Interviewer: The target is a peptidase S53 activation domain-containing protein from Bacillales.

Target sequence: MDKNLVRVPGSERAALPNAKKEDLADPNEKLLVTIVVRRPSTTAKLNSMIEKATNGPLSECGHLSREEFASNHGANLNDLKKVEEFVKKQGLEVKDINITAGTVILAGTVDKFSTAFGVELAHYEHPDFTYRGRTGHVHVPEELADIVEALNR

Starting minibinder: MRQVIVFEFDDGDTFELTRDIDRDEFSLRAFNANGKLVDERDLTEQQYYNLRFLAGRLARKPVYYTYEN

Here is the predicted structure of the unmutated complex.
């Protein structure tokens, strides 16, 4: 349904060099696919720590656990919730969420992934091997375009 | 003589803190999870020791290196 699907910036793929597109992938084949969700940058982490290192006595730095720090520099929980709601509506199953890495692992069929993300999965024949892939962009609802960074196998 | 401490965070980022003992200078290099250098800057002595304390609490077990001149 629906809606204003937009391209995810940076998601364009091309076939591997010398590969030839063959048949479409089996729509009933089950896949695991990973969504990459935005996170604060390495530089943002550094600047946060430099600020703490500059502005206070060492004793005032001590209340954050390693796990809390990793979560603070991981994906935003509201962003993850929006992604989870979208993919569940598309009939995909959430297998795992890693806040620190900013990843959501999804299970579903080729048909459901293709419909949810506006992609076409096909087999490609490379001189040395065959693989399943796509060309073009990943698509998501407009409200997720700045949240979803990539869709990886 | 330079002392280098490498802190790796759970997301794969690393901070490399350097103290040049002969020059009494302090600096930092930050690398992302792919190993790319994304920031490099000089530190004051206070910043170095405070950052060393913070990273020691917040990162995985550090690795220490010493280099002679």
């Amino acid at each position: 349904m629906d809606k204003n699907l937009v391209r995810v910036p940076g998601s364009e793929r091309a076939a591997l060099p010398n590969a030839k597109k063959e048949d479409l992938a089996d729509p009933n084949e089950k896949l695991l696919v990973t969504i990459v969700v935005r996170r604060p940058s390495t530089t943002a982490k550094l600047n946060s720590m430099i600020e703490k290192a500059t502005n206070g006595p060492l004793s005032e730095c001590g209340h954050l656990s390693r796990e809390e720090f990793a979560s603070n520099h991981g994906a935003n929980l509201n962003d993850l919730k929006k992604v989870e709601e979208f993919v569940k509506k598309q009939g995909l199953e959430v297998k795992d969420i890693n806040i620190t890495a900013g990843t959501v692992i999804l299970a579903g069929t080729v048909d459901k992934f293709s419909t949810a993300f506006g992609v076409e999965l096909a087999h490609y024949e490379h001189p040395d091997f065959t693989y399943r892939g796509r060309t073009g962009h990943v698509h998501v609802p407009e409200e997720l375009a700045d949240i979803v960074e990539a869709l990886n196998r | 003589m330079r002392q280098v401490i490498v802190f790796e965070f759970d997301d794969g980022d690393t901070f490399e803190l350097t103290r040049d003992i002969d020059r009494d200078e302090f600096s930092l290099r930050a690398f992302n999870a792919n190993g790319k250098l994304v920031d490099e800057r000089d530190l004051t002595e206070q910043q170095y020791y405070n950052l060393r304390f913070l990273a020691g609490r917040l990162a995985r077990k550090p690795v220490y290196y010493t280099y002679e001149n």

All structures and outcomes here are computed predictions, not measurements.

The first trial combines D39Q, R41E, Q47M and N50F. Binder D39 and R41 rest on target L46, with R41 also reaching I50 and hydrogen-bonding to N47. Binder Q47 and N50 hydrogen-bond to target T54 and the A53 backbone, respectively. What do these replacements do to binding?

Designer: They severely impair predicted binding, leaving no reliable placement for the binder. Losing several hydrogen bonds may be responsible, but no single replacement can be blamed.

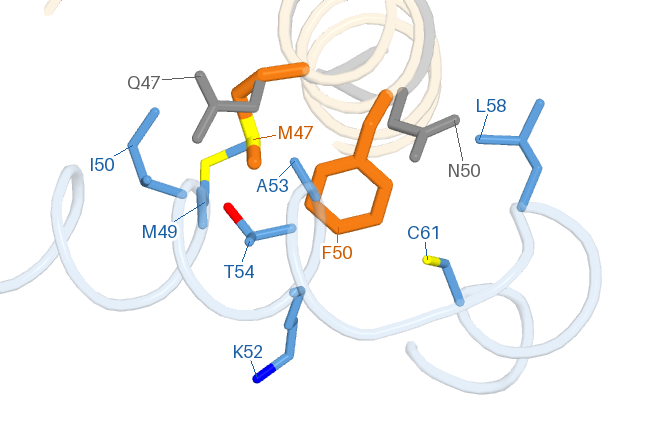
N50F and Q47M, overlaid on the earlier design's pose near target A53 and T54, with old side chains gray, new ones orange and target residues blue. Dashes in these pictures mark polar contacts in a single prediction; some don't hold up in repeat predictions, and the text doesn't count them.

Interviewer: Binder A59, in a loop, grazes target R66. Does A59S retain, exceed or fall short of the starting design's binding?

Designer: It exceeds it in the prediction and becomes the working design. S59 forms a hydrogen bond with target R66 involving backbone atoms, which may steady the loop.

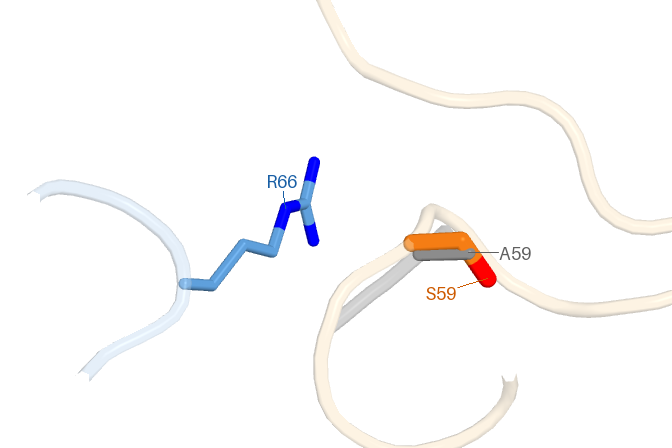
A59S beside target R66.

Interviewer: Binder D39, on the fourth strand, lies against target L46. If we swap in D39E, does the binder hold on differently?

Designer: Yes, it is predicted to lose some hold. E39 still meets target L46, but binder R41 loses its contacts with target L46 and N47. In this setting, the longer acid may disturb its neighbor.

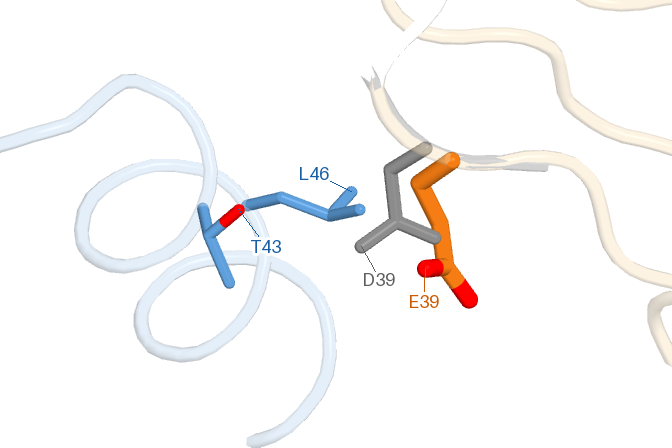
D39E with target T43 and L46.

Interviewer: Next come D10F, V38I, L43I and S59A. Binder D10 forms a salt bridge with target R66, which S59 also bonds to. Binder V38 sits on target T42, and L43 skims target I50. With only these differences, would binding stay the same?

Designer: No, predicted binding drops sharply, with no dependable pose. Removing both links to target R66 is a plausible cause, though the other replacements could contribute.

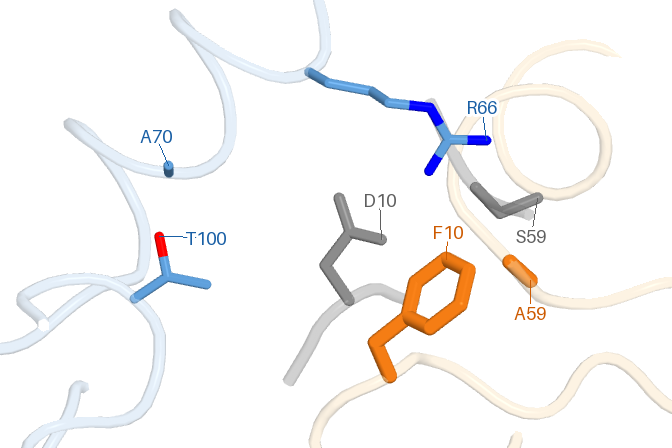
D10F and S59A around target R66, A70 and T100.

Interviewer: Take L28V, A33M, Q46R and A55G. Binder L28, on the third strand, contacts target L46. Binder A33 only brushes target R39, as Q46 does target A53 and T54, and A55 does target M49. Which way does binding move?

Designer: Upward in the prediction, so all four join the working design. V28 keeps the contact with target L46, while the other three touch only lightly. Binder D39 gains a hydrogen bond to target T43, and binder L51 and L58 settle against target A53 and L64, although the S59 bond disappears. The interface may seat better overall, but the credit can't be divided.

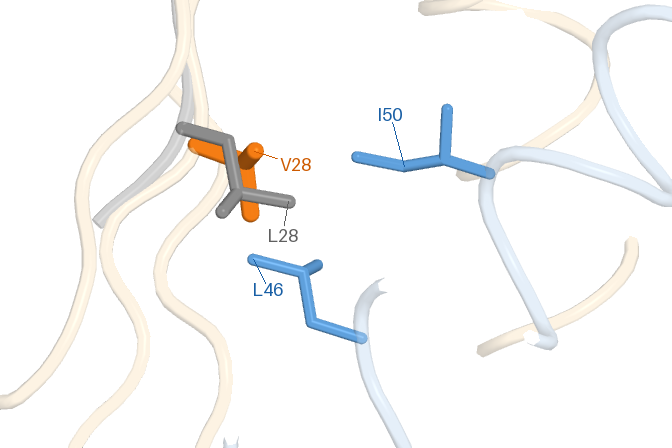
L28V near target L46 and I50.

Interviewer: Binder L58, in the helix, nestles against target L64 and F69. Does L58I bring stronger binding?

Designer: No, modelled binding weakens. I58 keeps those partners and adds target M49 and R66, but binder L54 comes off target A53. Isoleucine branches near the backbone and may shift the helix; touching more residues needn't mean fitting better.

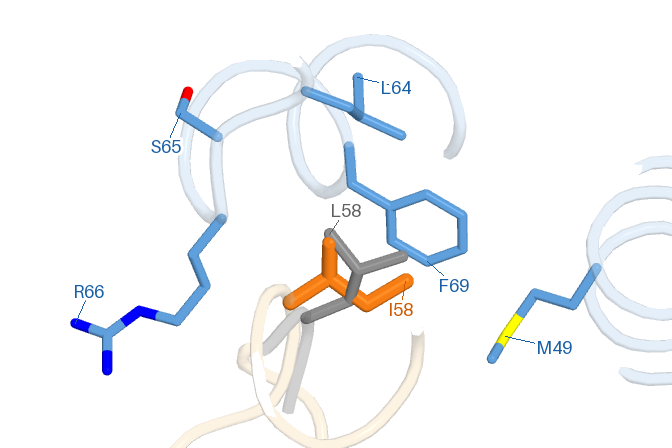
L58I among target M49, L64, R66 and F69.

Interviewer: Consider D10Q, Q47M, L51M and R60W. Binder D10 pairs with target R66, which R60 grazes. Binder Q47 hydrogen-bonds to target T54, and L51 covers target M49 and A53. What does this set do?

Designer: It greatly impairs predicted binding. M51 adds contact with target I50, but Q10 loses the salt bridge, M47 loses the hydrogen bond, and W60 finds no lasting partner. Binder D11 also parts from target R39. The polar losses probably outweigh the added packing.

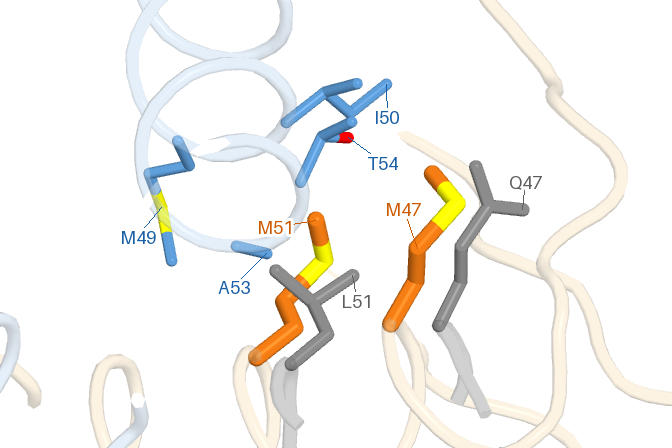
L51M and Q47M facing target M49, I50, A53 and T54.

Interviewer: Binder D39 now hydrogen-bonds to target T43 besides touching L46. Does D39W retain, exceed or fall short of the working design's binding?

Designer: It falls far short in the prediction, without a credible bound arrangement. Tryptophan's large rings probably cannot fit where the short aspartate sits.

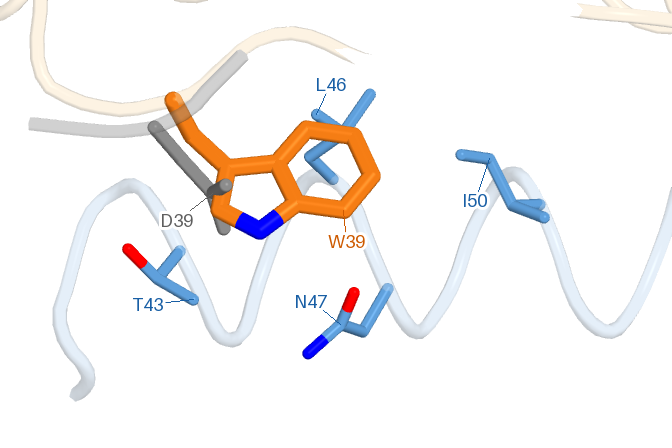
D39W near target T43, L46, N47 and I50.

Interviewer: Binder N34, in a loop, has no consistent target partner. Does swapping in N34F change the hold?

Designer: Yes, it is expected to hold better, and F34 enters the working design. The ring lies on target V36, plausibly covering a hydrophobic spot that asparagine left unused. Binder D13 also gains a salt bridge to target R39, and binder R46 a hydrogen bond to the target T54 backbone.

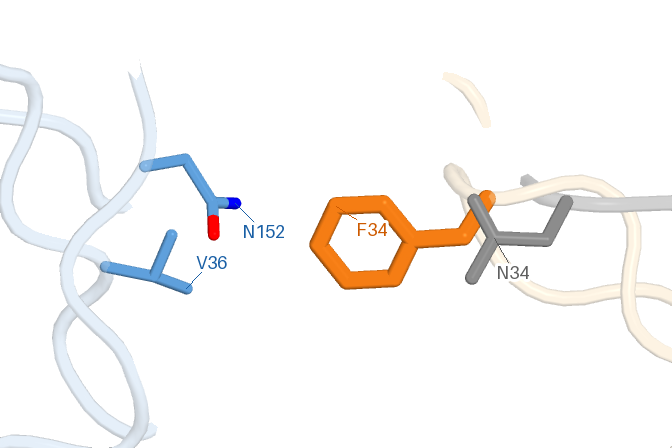
N34F with target V36 and N152.

Interviewer: D39E returns in this newer background, where binder D39 contacts target T43 and L46. If that were the only difference, would binding stay the same?

Designer: Yes, predicted binding is about the same, and D39 stays. E39 keeps target L46 but loses the bond to T43. This time binder R41 keeps its contacts, which may explain why glutamate is tolerated here.

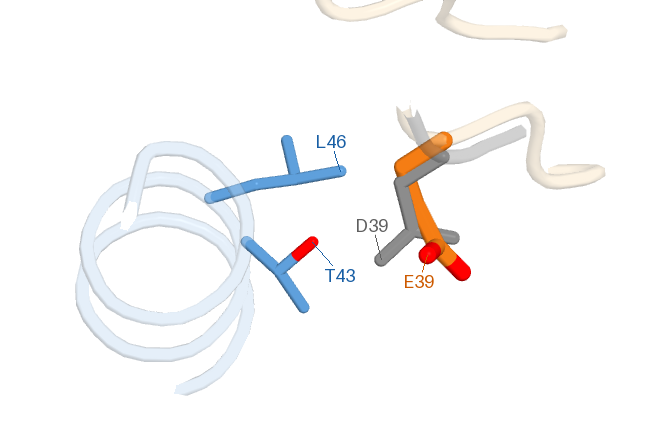
D39E in the newer background, beside target T43 and L46.

Interviewer: Now D11S, F15Y, M33F and R46K. Binder D11 forms salt bridges with target R39 and K45, and F15 rests on target K45, L46 and M49. Binder M33 skims target R39, A101 and T103, while R46 bonds to the target T54 backbone. Which direction does binding take?

Designer: Steeply downward in the prediction, with no trustworthy pose. Serine removes a charge and tyrosine brings a hydroxyl to a largely greasy patch; either could hurt, but this trial cannot separate them.

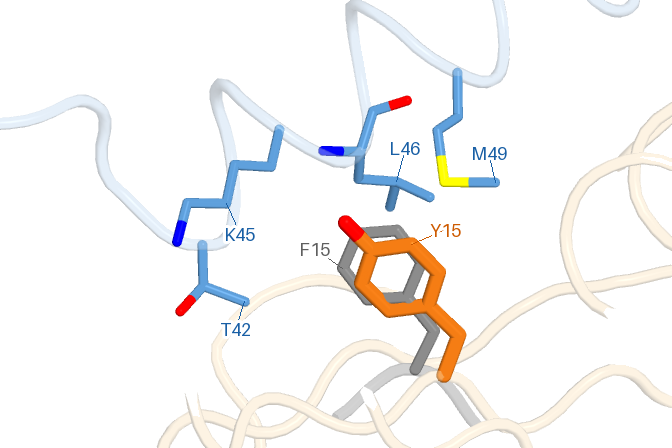
F15Y among target T42, K45, L46 and M49.

Interviewer: Binder R57, in the helix, hydrogen-bonds to the backbone of target C61 and L64. Does R57M strengthen binding?

Designer: No, computed binding weakens. M57 only brushes target C61, L64 and R66. Methionine offers length but no side-chain hydrogen-bond donors, so it probably cannot hold this target loop as arginine does.

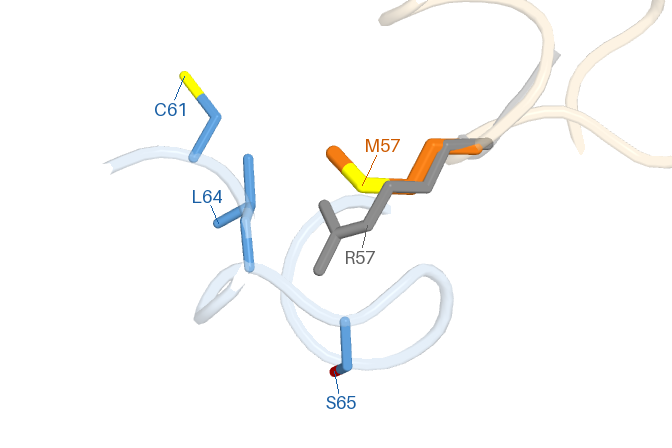
R57M beside target C61, L64 and S65.

Interviewer: Binder A30, on the third strand, lightly touches target T42 and L46. What does A30L do?

Designer: It badly impairs predicted binding. L30 presses on both residues, but contacts rearrange elsewhere: binder L43 leaves target I50, and binder L54 trades target K52 for M49. The extra bulk may wedge the surfaces out of alignment.

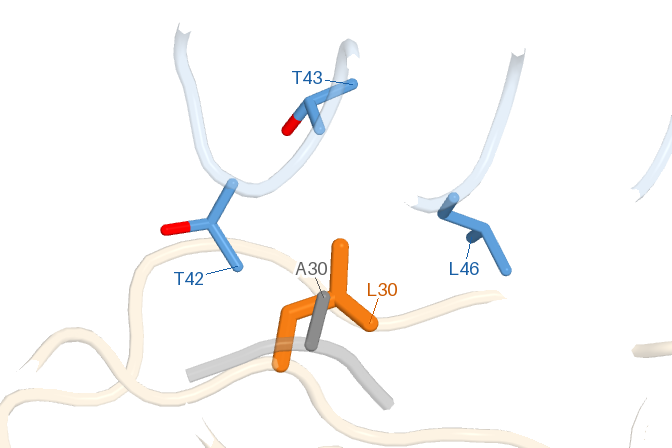
A30L facing target T42, T43 and L46.

Interviewer: Binder K36 is a loop residue without a regular target contact. Does K36E retain, exceed or fall short of the working design's binding?

Designer: It roughly retains predicted binding and isn't carried forward. E36 finds no stable partner either, which likely explains why reversing the charge matters so little.

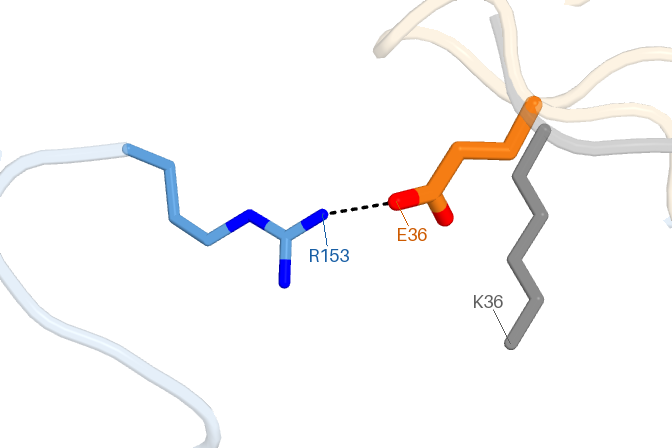
K36E and target R153.

Interviewer: Binder L43, in the loop before the helix, leans on target I50. With L43R swapped in, is the hold different?

Designer: Yes, it loses much of its predicted hold. R43 scarcely reaches target I50, though binder L51 picks up contact there. A charged side chain is probably a poor cover for this hydrophobic residue.

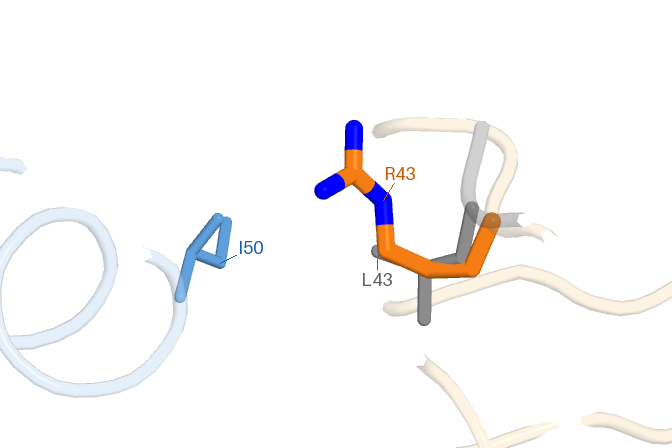
L43R beside target I50.

Interviewer: Binder D11, in the loop after the first strand, pairs with target R39 and K45 and touches T100. With D11S alone, would binding stay the same?

Designer: No, predicted binding decreases greatly. S11 hydrogen-bonds to target K45, but both salt bridges are gone. Binder D13 also loses target R39, and binder F34 loses target V36. The negative charge seems to anchor this whole region, and its loss could suffice to explain the earlier combination containing D11S.

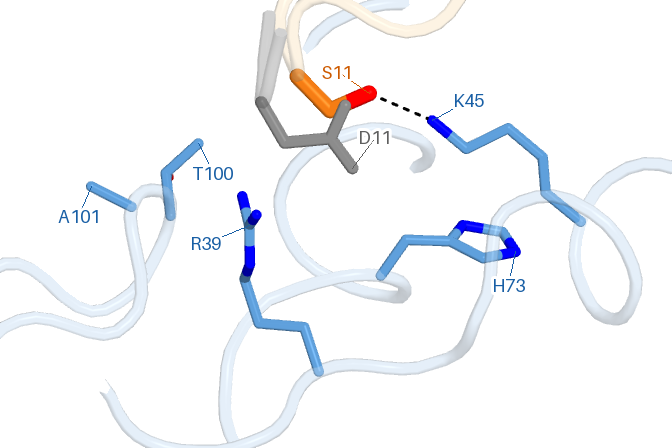
D11S among target R39, K45, T100 and A101.

Interviewer: Next are M33A, F34N, R46Q and F53V. Binder M33 grazes target R39, A101 and T103, F34 lies on target V36, and R46 bonds to the target T54 backbone. Binder F53 has no persistent contact. Which way does binding go?

Designer: Downward, by the prediction. V53 reaches target L58, but A33, N34 and Q46 make no lasting contacts, and binder D13 loses its bridge to target R39. That fits the earlier benefit of F34, without isolating it.

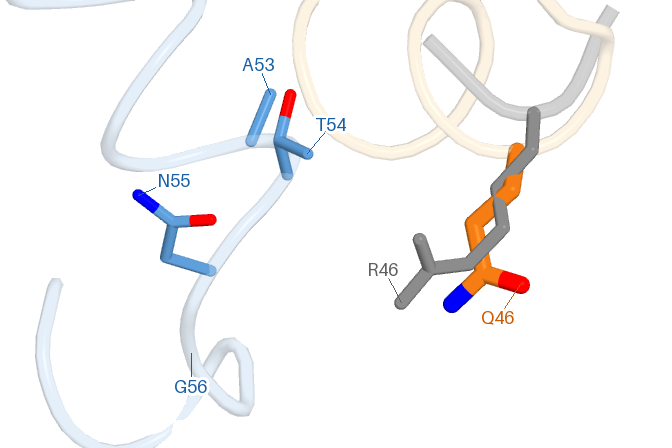
R46Q near target A53, T54, N55 and G56.

Interviewer: Take D11N, V38M, F53L and L58A. Binder D11 bridges target R39 and K45, V38 meets target T42, F53 lacks a firm partner, and L58 contacts target L64 and F69. Is binding stronger?

Designer: No, predicted binding is far weaker, and no convincing pose emerges. Asparagine resembles aspartate but, like serine, lacks its charge. Shrinking binder L58 may also leave a gap, so the cause remains uncertain.

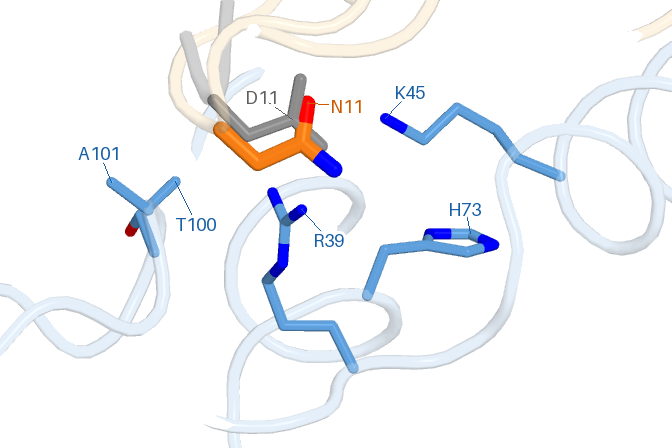
D11N near target R39, K45, H73 and T100.

Interviewer: Binder R41, on the fourth strand, lies across target L46 and I50 and hydrogen-bonds to N47. What does R41S do?

Designer: It impairs predicted binding. S41 keeps only a faint touch on target I50, although binder A30 gains contact with target L46. Serine is probably too short to supply arginine's combination of packing and a distant hydrogen bond.

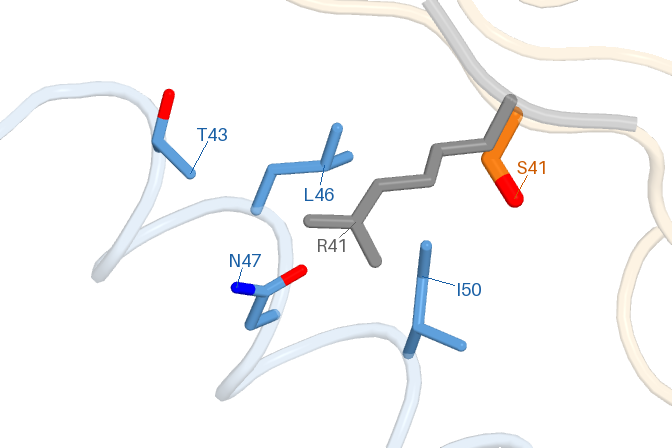
R41S with target L46, N47 and I50.

Interviewer: Which design comes out best overall?

Designer: The working design carrying L28V, A33M, N34F, Q46R, A55G and A59S. Its predicted binding is far better than the start's, with a confidently modelled interface.

Final sequence: MRQVIVFEFDDGDTFELTRDIDRDEFSVRAFNMFGKLVDERDLTERQYYNLRFLGGRLSRKPVYYTYEN

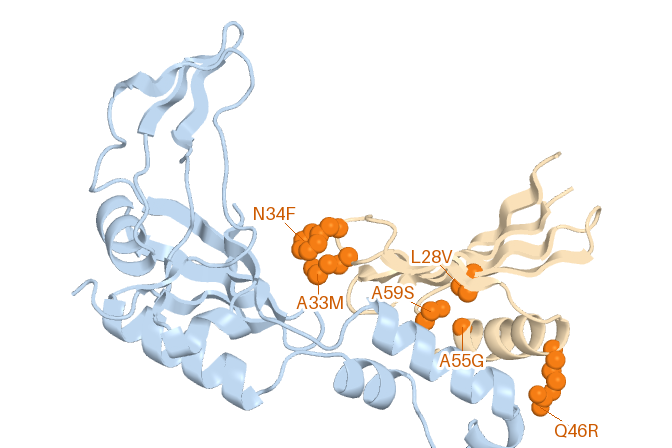
The whole final complex, with the target pale blue, the binder pale orange and side chains that differ from the start shown as orange spheres.

Interviewer: What does this target want from a binder?

Designer: The predictions favor hydrophobic packing bordered by specific polar contacts. Single replacements support an aspartate at binder position 11 facing target R39 and K45, leucines at 43 for target I50 and at 58 for target L64 and F69, and phenylalanine at 34 for target V36. They also favor arginines at binder 41 and 57, reaching target N47 and the backbone of C61 and L64. Serine helps at binder 59, though its hydrogen bond doesn't persist.

Other contacts are modelled but not tested singly. Binder F9, F15, V28, L51 and L54 cover the target helix around L46, M49 and A53. Binder D10 and D13 add salt bridges, while R46, Q47 and N50 hydrogen-bond to target A53 and T54.

The predictions argue against neutralizing binder D11, adding bulk at 30 or 39, putting arginine at 43, or swapping leucine for isoleucine at 58. They favor keeping the existing fit and adding contact where there is room, as at binder position 34.